# Mutation series on an antibody Fv against a bacterial nucleotidyltransferase domain protein

The target is a bacterial polymerase beta nucleotidyltransferase domain-containing protein.

Target sequence: MISKKQALIRLQGFKETNGSKYGIVSLGVFGSLARNQASENSDVDVVVETLNVDAFQMVHLKDELKNLLNTEIDIVRKRPTMNPFLKKRIEQDAVYV

Starting Fv, numbered sequentially along each chain: VH: EVQLLESGPELVRLGASVKVSCKASGYTFTDYSMYWVKQSHGKSLEWIGYIYPKTGVDSYNQKFKGKATLTVDKSSSTAFMHLNSLTSEDSAVYYCARYDSDVVTDTVKGYWGQGTSVTVSS VL: DIVMTQAAPSVPVTPGESVSISCRSSKSLVDRGGVIHLYWFLQRPGQSPQLLIYRASNRASGVPDRFSGSGSGTAFTLRISKVEAEDVGVYYCMQLLELPVTFGGGTKLDVK

This is the structural model for those sequences.
């Protein structure tokens, strides 16, 4: 399992080099990795705010982040209508690059 | 109104190439991906791949890598699909399509071209 | 690749009756945010496909109330109440959780 510190370093580099490609405004981790509670088989929970509302862009971004972090990725796009429990957890836990 | 107007039917020879166009209107062409779908006669739909016109980012179904190439011309708001080395298995109707997902309302709209029939003759 | 399966290739129906069309996926289509990446399309004879239902249960713009979608995880249902003659065609489910996008094999609604 990639460490929280290493995940944030790689995400920062990705945002710098590929951010415009996907319209990324903000990018971060949340969930068990952000809380330093990830197990060896945990997915990495990623939150993104993007100007590109396109579904294929989001699925493709997920695939790129999987390769970047060499692990399974759950990606969530911030949006006004998102699940309120998830929104609260992101607000509490997320660490942005 | 959003419209996707595909090019007309193609009758092409084995081993040749064909280029299908999809002219978009009624929206900002560069803001939304265009994806392509193959429908062989009497068969289901197969996703070929997509291209995001703003950045040129694309992804292909592995089945169509080497067969199909997706491009866009931003100045004419037109997406293109190039099929090479045509065989009888490539005879099908080809659709361009896009989704619209509204950030505020979280709604989805789907738009499809009318389809382009490609017939590969022996 | 996520395999989408529509077990019934056709369903006969009489106008005014209700019908359900099933779709199964080889993998859960629910993402971390609880969004269900399952879509339904109708292809009427001689026409291109038309989006009916997005995210398992939401009707697309202009789609009549008689169409409803349900299900989660790996099992999904499209229900058509009070079938009309214009509902004839082939119904496809589709997933957009992962690339490549995959479709079910289709279920033809044969309106008598």

All structures and binding changes here are computational predictions, not measurements.

Variant 1. Heavy-chain T55Q with light-chain R32Y ranks level with the starting Fv, which remains the working design. Gln55 packs against target Lys21, which threonine only grazed. Tyr32 keeps arginine's contacts with target Phe30, Asp74 and Val76 and adds Leu86, but loses the salt bridge to Asp45. The gains and the loss may cancel.

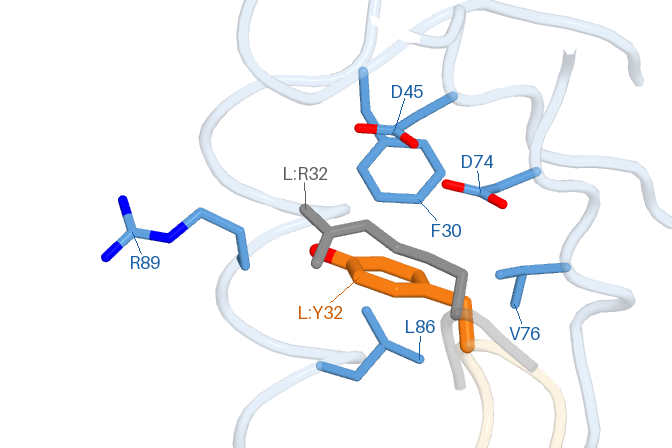
Light-chain R32Y, with the old side chain gray, the new one orange, and target residues including Phe30, Asp45 and Leu86 blue. These views use one predicted model apiece and draw its polar contacts as dashes; the text follows the consensus of the predictions, so the two can differ.

Variant 2. Heavy-chain V104I and light-chain L97T leave predicted binding about the same, and neither is kept. Ile104 only brushes target Pro80 and Thr81. The backbone of Thr97 gains a hydrogen bond to target Lys62, apparently too little to matter in this pairing.

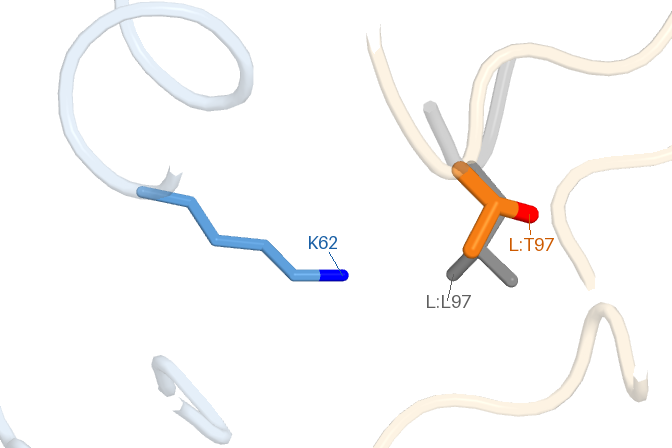
Light-chain L97T beside target Lys62.

Variant 3. With heavy-chain Y99L and light-chain L97Y, the Fv comes out far ahead in the prediction and becomes the working design. Heavy-chain Leu99 settles against target Phe56, which tyrosine hardly reached. The Tyr97 backbone hydrogen-bonds to target Lys62, and light-chain Lys27 gains a salt bridge to target Glu72. Threonine made the same backbone bond in variant 2, so that bond alone probably does not explain the gain, and neither mutation can be credited separately.

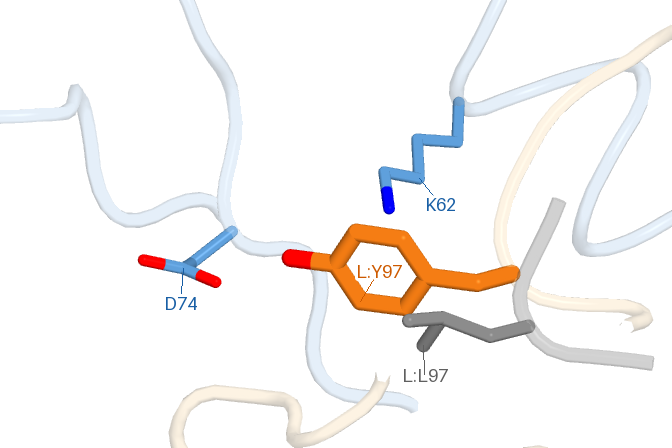
Light-chain L97Y with target Lys62 and Asp74.

Variant 4. Heavy-chain V57Y plus heavy-chain D106Y scores below the working design. Position 57 lies against target Lys21 with either side chain. Asp106 had salt bridges to target Arg77 and Arg79 and a hydrogen bond to Thr81, whereas Tyr106 merely rests on the arginines. Losing the negative charge beside this basic patch is a plausible cost.

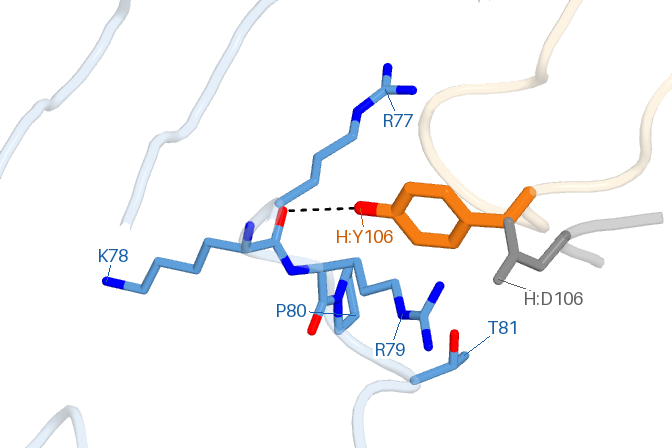
Heavy-chain D106Y near target Arg77, Arg79 and Thr81.

Variant 5. Combining heavy-chain Y50K with light-chain G33V gives what is expected to be a much weaker binder. Tyr50 had contacted target Phe56, Gln57 and His60, hydrogen-bonding to the histidine, while Gly33 lay just within reach of target Val76 and Leu86. The variant cannot be placed reliably on the target, so there are no new contacts to interpret. Replacing a well-packed ring with a charged chain is a likely problem.

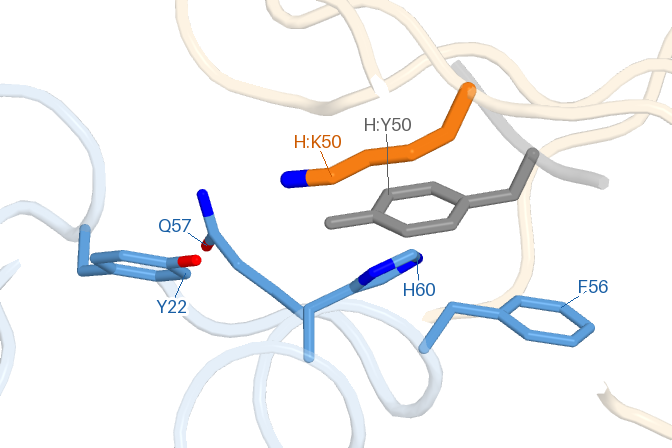
Heavy-chain Y50K with target Phe56, Gln57 and His60.

Variant 6. Heavy-chain D106G with light-chain R32Y ranks worse. Gly106 loses the salt bridges to target Arg77 and Arg79 and makes no lasting contact. Tyr32 trades the bridge to target Asp45 for contacts with Val76 and Leu86 and a hydrogen bond to Arg89. Since R32Y was tolerated in variant 1, suspicion again falls on the loss of heavy-chain Asp106.

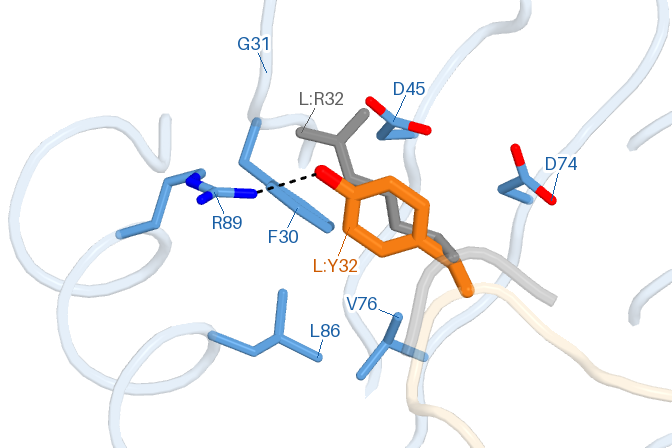
Light-chain R32Y among target Phe30, Asp45, Leu86 and Arg89.

Variant 7. For light-chain D31V and R32N together, predicted binding is much weaker. Position 31 stays at the fringe of target Asp74. Asn32 hydrogen-bonds to target Asp45 but gives up arginine's salt bridge and its packing against Phe30 and Asp74. A short, neutral side chain seems unable to cover this patch.

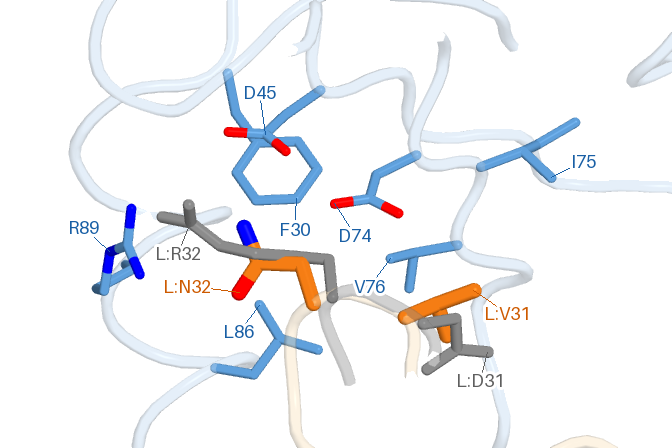
Light-chain R32N and D31V near target Phe30, Asp45 and Asp74.

Variant 8. Heavy-chain V103A with light-chain G33S scores about even with the working design and is not carried forward. Ala103 sits against target Val53, whereas valine skimmed Pro80. Ser33, like glycine, makes only glancing contact with target Val76 and Leu86. Both positions appear to accept small side chains.

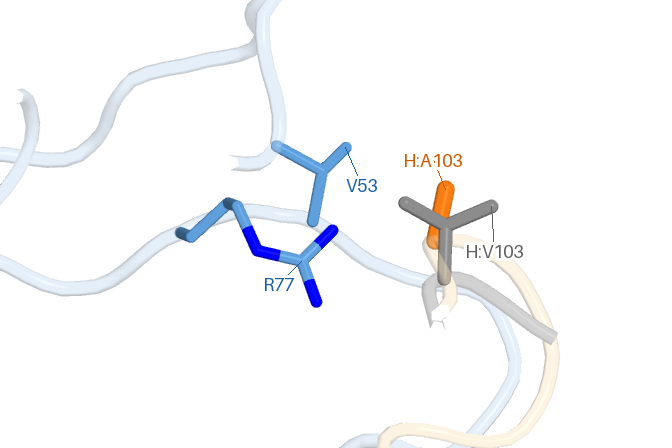
Heavy-chain V103A with target Val53 and Arg77.

Variant 9. Heavy-chain F29S and light-chain L96G put the Fv far behind in the prediction. Leu96 had covered target Ala55, Phe56 and Val59, and glycine retains only a faint touch on Val59, probably leaving a hydrophobic gap. Position 29 has no stable target contact either way, though removing its ring could unsettle the heavy-chain loop.

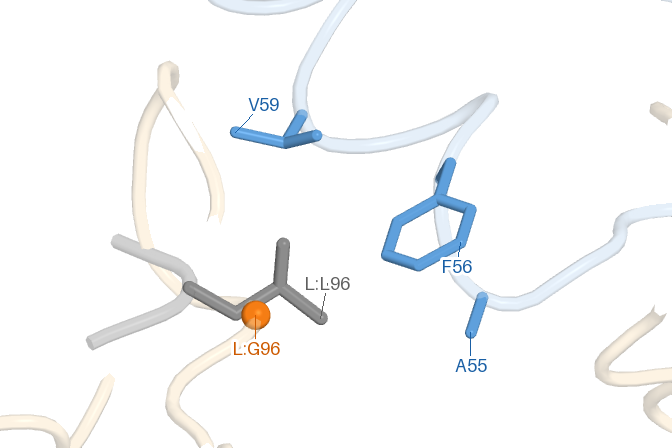
Light-chain L96G facing target Ala55, Phe56 and Val59.

Variant 10. The pair heavy-chain Y50W and light-chain R32E ranks worse. Trp50 preserves the packing against target Phe56, Gln57 and His60, but not the hydrogen bond to His60. Glu32 finds a salt bridge to target Arg89, yet loses the one to Asp45 and brings negative charge close to Asp45 and Asp74. Either the missing hydrogen bond or the repulsion could be responsible.

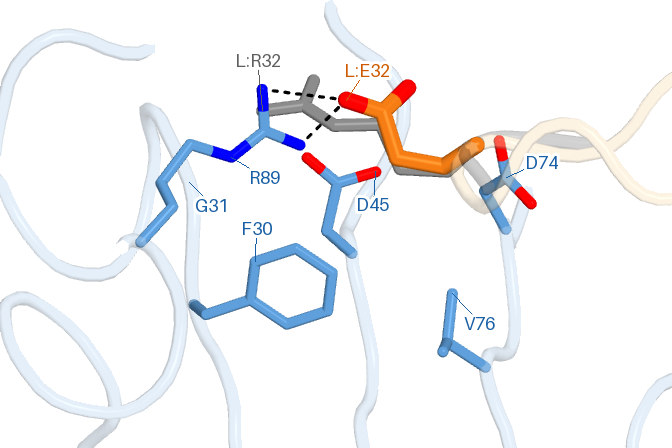
Light-chain R32E among target Asp45, Asp74 and Arg89.

Variant 11. Light-chain Y97F and L99F yield what is expected to be a stronger binder, and both join the working design. Phe97 keeps the backbone hydrogen bond to target Lys62, so the tyrosine hydroxyl looks dispensable. Light-chain Phe99 retains leucine's contacts with target Val59 and His60 and also reaches Phe56, while heavy-chain Tyr50 gains a hydrogen bond to target Gln57. Fuller coverage of this largely hydrophobic helix face is a reasonable explanation, though the mutations are not tested apart.

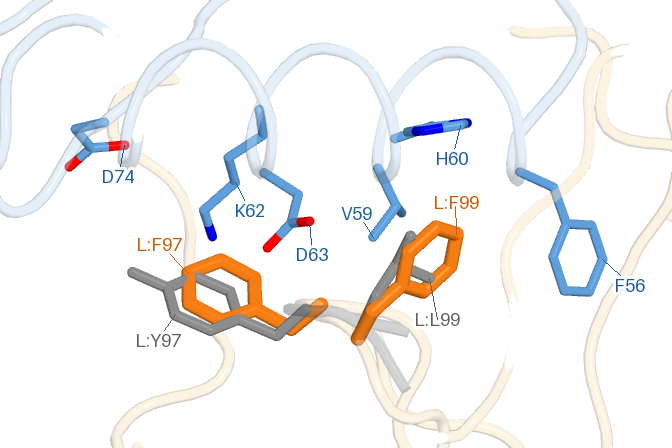
Light-chain L99F and Y97F with target Phe56, Val59, His60 and Lys62.

Variant 12. Predicted binding hardly moves with heavy-chain Y35V and Y52S, so the working design stands. Val35 still meets target Phe56. Ser52 replaces the ring's packing against target Asp54 and Gln57 with a hydrogen bond to Gln57. Neither tyrosine seems essential when its replacement keeps some contact.

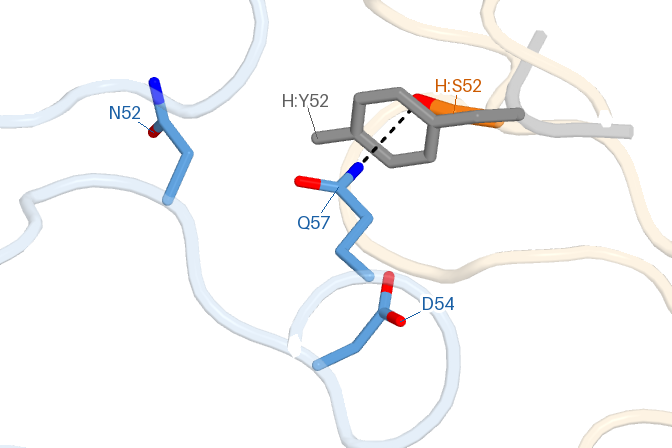
Heavy-chain Y52S near target Asn52, Asp54 and Gln57.

Variant 13. Heavy-chain D58L with heavy-chain S101L roughly ties in the prediction and is set aside. Leu58 remains as marginal to target His60 as aspartate was. Leu101 makes fuller contact with target Val53 than serine did, but as in variant 8, packing there brings no evident benefit.

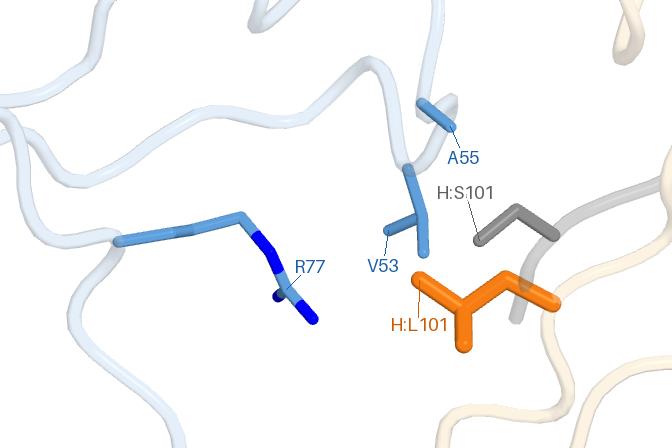
Heavy-chain S101L with target Val53, Ala55 and Arg77.

Variant 14. Heavy-chain Y52E plus light-chain D31P scores far below the working design. Glu52 keeps contact with target Gln57 but not Asp54, and Pro31 presses against target Asp74. Heavy-chain Tyr50 also loses its hydrogen bond to target Gln57 and its packing with His60. Because serine was tolerated at position 52, the missing ring is a less likely cause than an acid near target Asp54 or a proline constraining the light-chain loop.

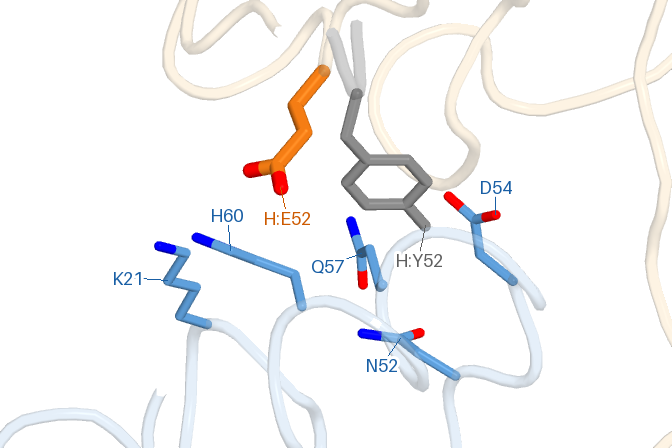
Heavy-chain Y52E near target Asp54, Gln57 and His60.

Variant 15. With heavy-chain S33N and light-chain R32Y, predicted binding is much weaker. Ser33 had made two hydrogen bonds to target Asp54 and touched Phe56; Asn33 keeps only a side-chain bond to Asp54. Tyr32 lacks arginine's salt bridge to target Asp45 and backbone bond to Asp74. The Fv shifts on the target, and heavy-chain Tyr50 loses its hydrogen bonds. Given variant 1, the bulkier residue at heavy-chain position 33 is the likelier cause.

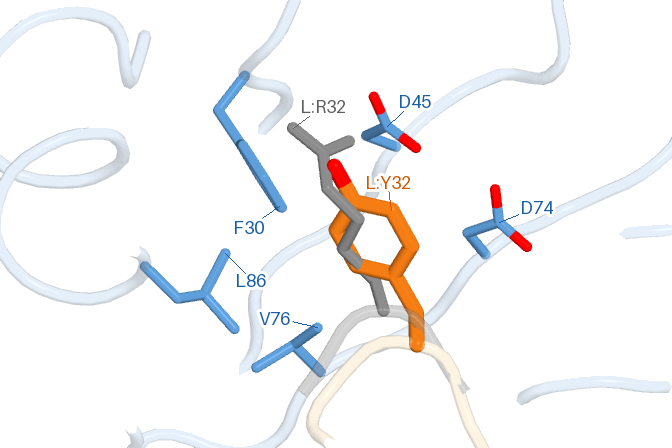
Light-chain R32Y with target Phe30, Asp45, Asp74 and Val76.

Variant 16. Heavy-chain Y50A with light-chain G33S ranks far worse. Ala50 still touches target Phe56 but loses the hydrogen bonds to Gln57 and His60, along with the packing against His60. Light-chain Ser33 now rests on target Val76. G33S was tolerated in variant 8, which points to removal of the tyrosine as the main cost.

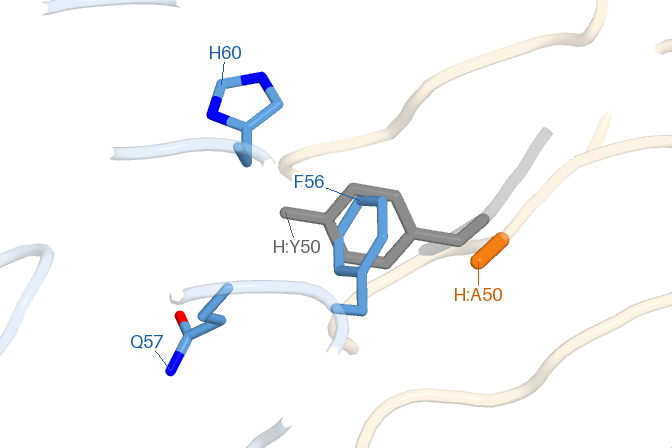
Heavy-chain Y50A facing target Phe56, Gln57 and His60.

Variant 17. Heavy-chain Y50W and L99I together come out behind in the prediction. Ile99 fits more closely against target Phe56, which leucine only skims in the working design. Trp50 covers target Phe56, Gln57 and His60 without either of tyrosine's hydrogen bonds. Taken with variant 10, this suggests that aromatic bulk cannot stand in for the hydroxyl.

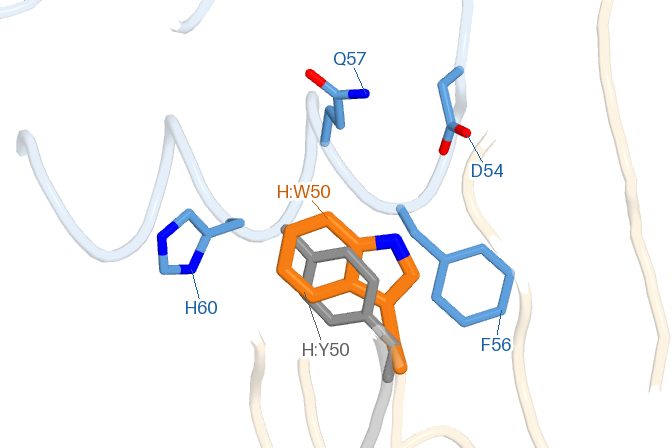
Heavy-chain Y50W with target Asp54, Phe56, Gln57 and His60.

Variant 18. The Fv carrying heavy-chain D58N and light-chain F99H is expected to be a far weaker binder. Position 58 stays at the edge of target His60. His99 contacts target Asp63 in place of Phe56, Val59 and His60, and heavy-chain Ser33, Trp47 and Tyr50 all lose their packing with target Phe56. The more polar ring appears to loosen the whole hydrophobic cluster.

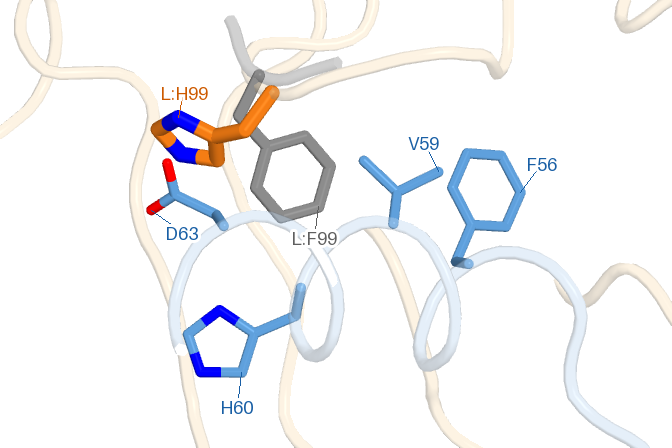
Light-chain F99H near target Phe56, Val59, His60 and Asp63.

The best design is variant 11, which differs from the start by heavy-chain Y99L and light-chain L97F and L99F. It ranks far better than the starting Fv, and its interface is predicted with confidence.

Final sequence: VH: EVQLLESGPELVRLGASVKVSCKASGYTFTDYSMYWVKQSHGKSLEWIGYIYPKTGVDSYNQKFKGKATLTVDKSSSTAFMHLNSLTSEDSAVYYCARLDSDVVTDTVKGYWGQGTSVTVSS VL: DIVMTQAAPSVPVTPGESVSISCRSSKSLVDRGGVIHLYWFLQRPGQSPQLLIYRASNRASGVPDRFSGSGSGTAFTLRISKVEAEDVGVYYCMQLFEFPVTFGGGTKLDVK

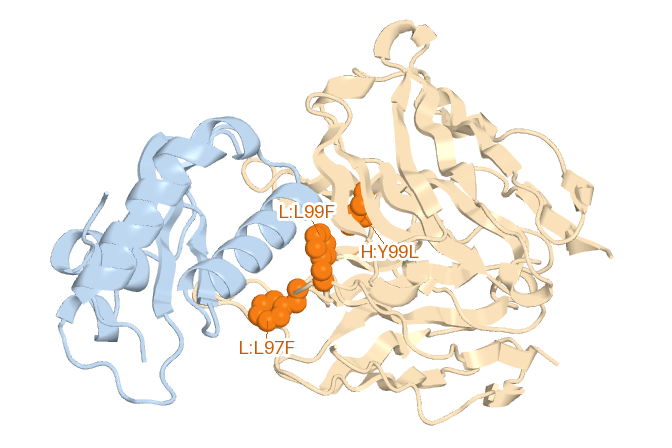
The whole final complex, with the target pale blue, the binder pale orange and the side chains that differ from the start as orange spheres.

The predictions favor a hydrophobic cradle around target Phe56, Val59 and His60, built from light-chain Leu96 and Phe99 and heavy-chain Tyr35, Trp47 and Tyr50. Tyrosine is preferred at heavy-chain position 50, probably because it both packs and hydrogen-bonds. Leucine at heavy-chain position 99 and an aromatic residue at light-chain position 97 are favored as a pair. Since every variant carries two mutations, these single-position preferences are inferences.

Around that core, the predictions favor matched polar partners: a small serine at heavy-chain position 33 for target Asp54, and aspartate at heavy-chain position 106 near target Arg77 and Arg79, although its salt bridges do not appear in the final model. Light-chain Arg32 suits its patch by pairing with target Asp45 while lying across Phe30 and Val76; tyrosine there at best breaks even.

Variants fare poorly when they shrink heavy-chain Tyr50 or light-chain Leu96, make light-chain position 99 polar, or put acids beside the target's aspartates. Heavy-chain positions 35, 101, 103 and 104 tolerate the substitutions tried, but with no predicted gain in binding.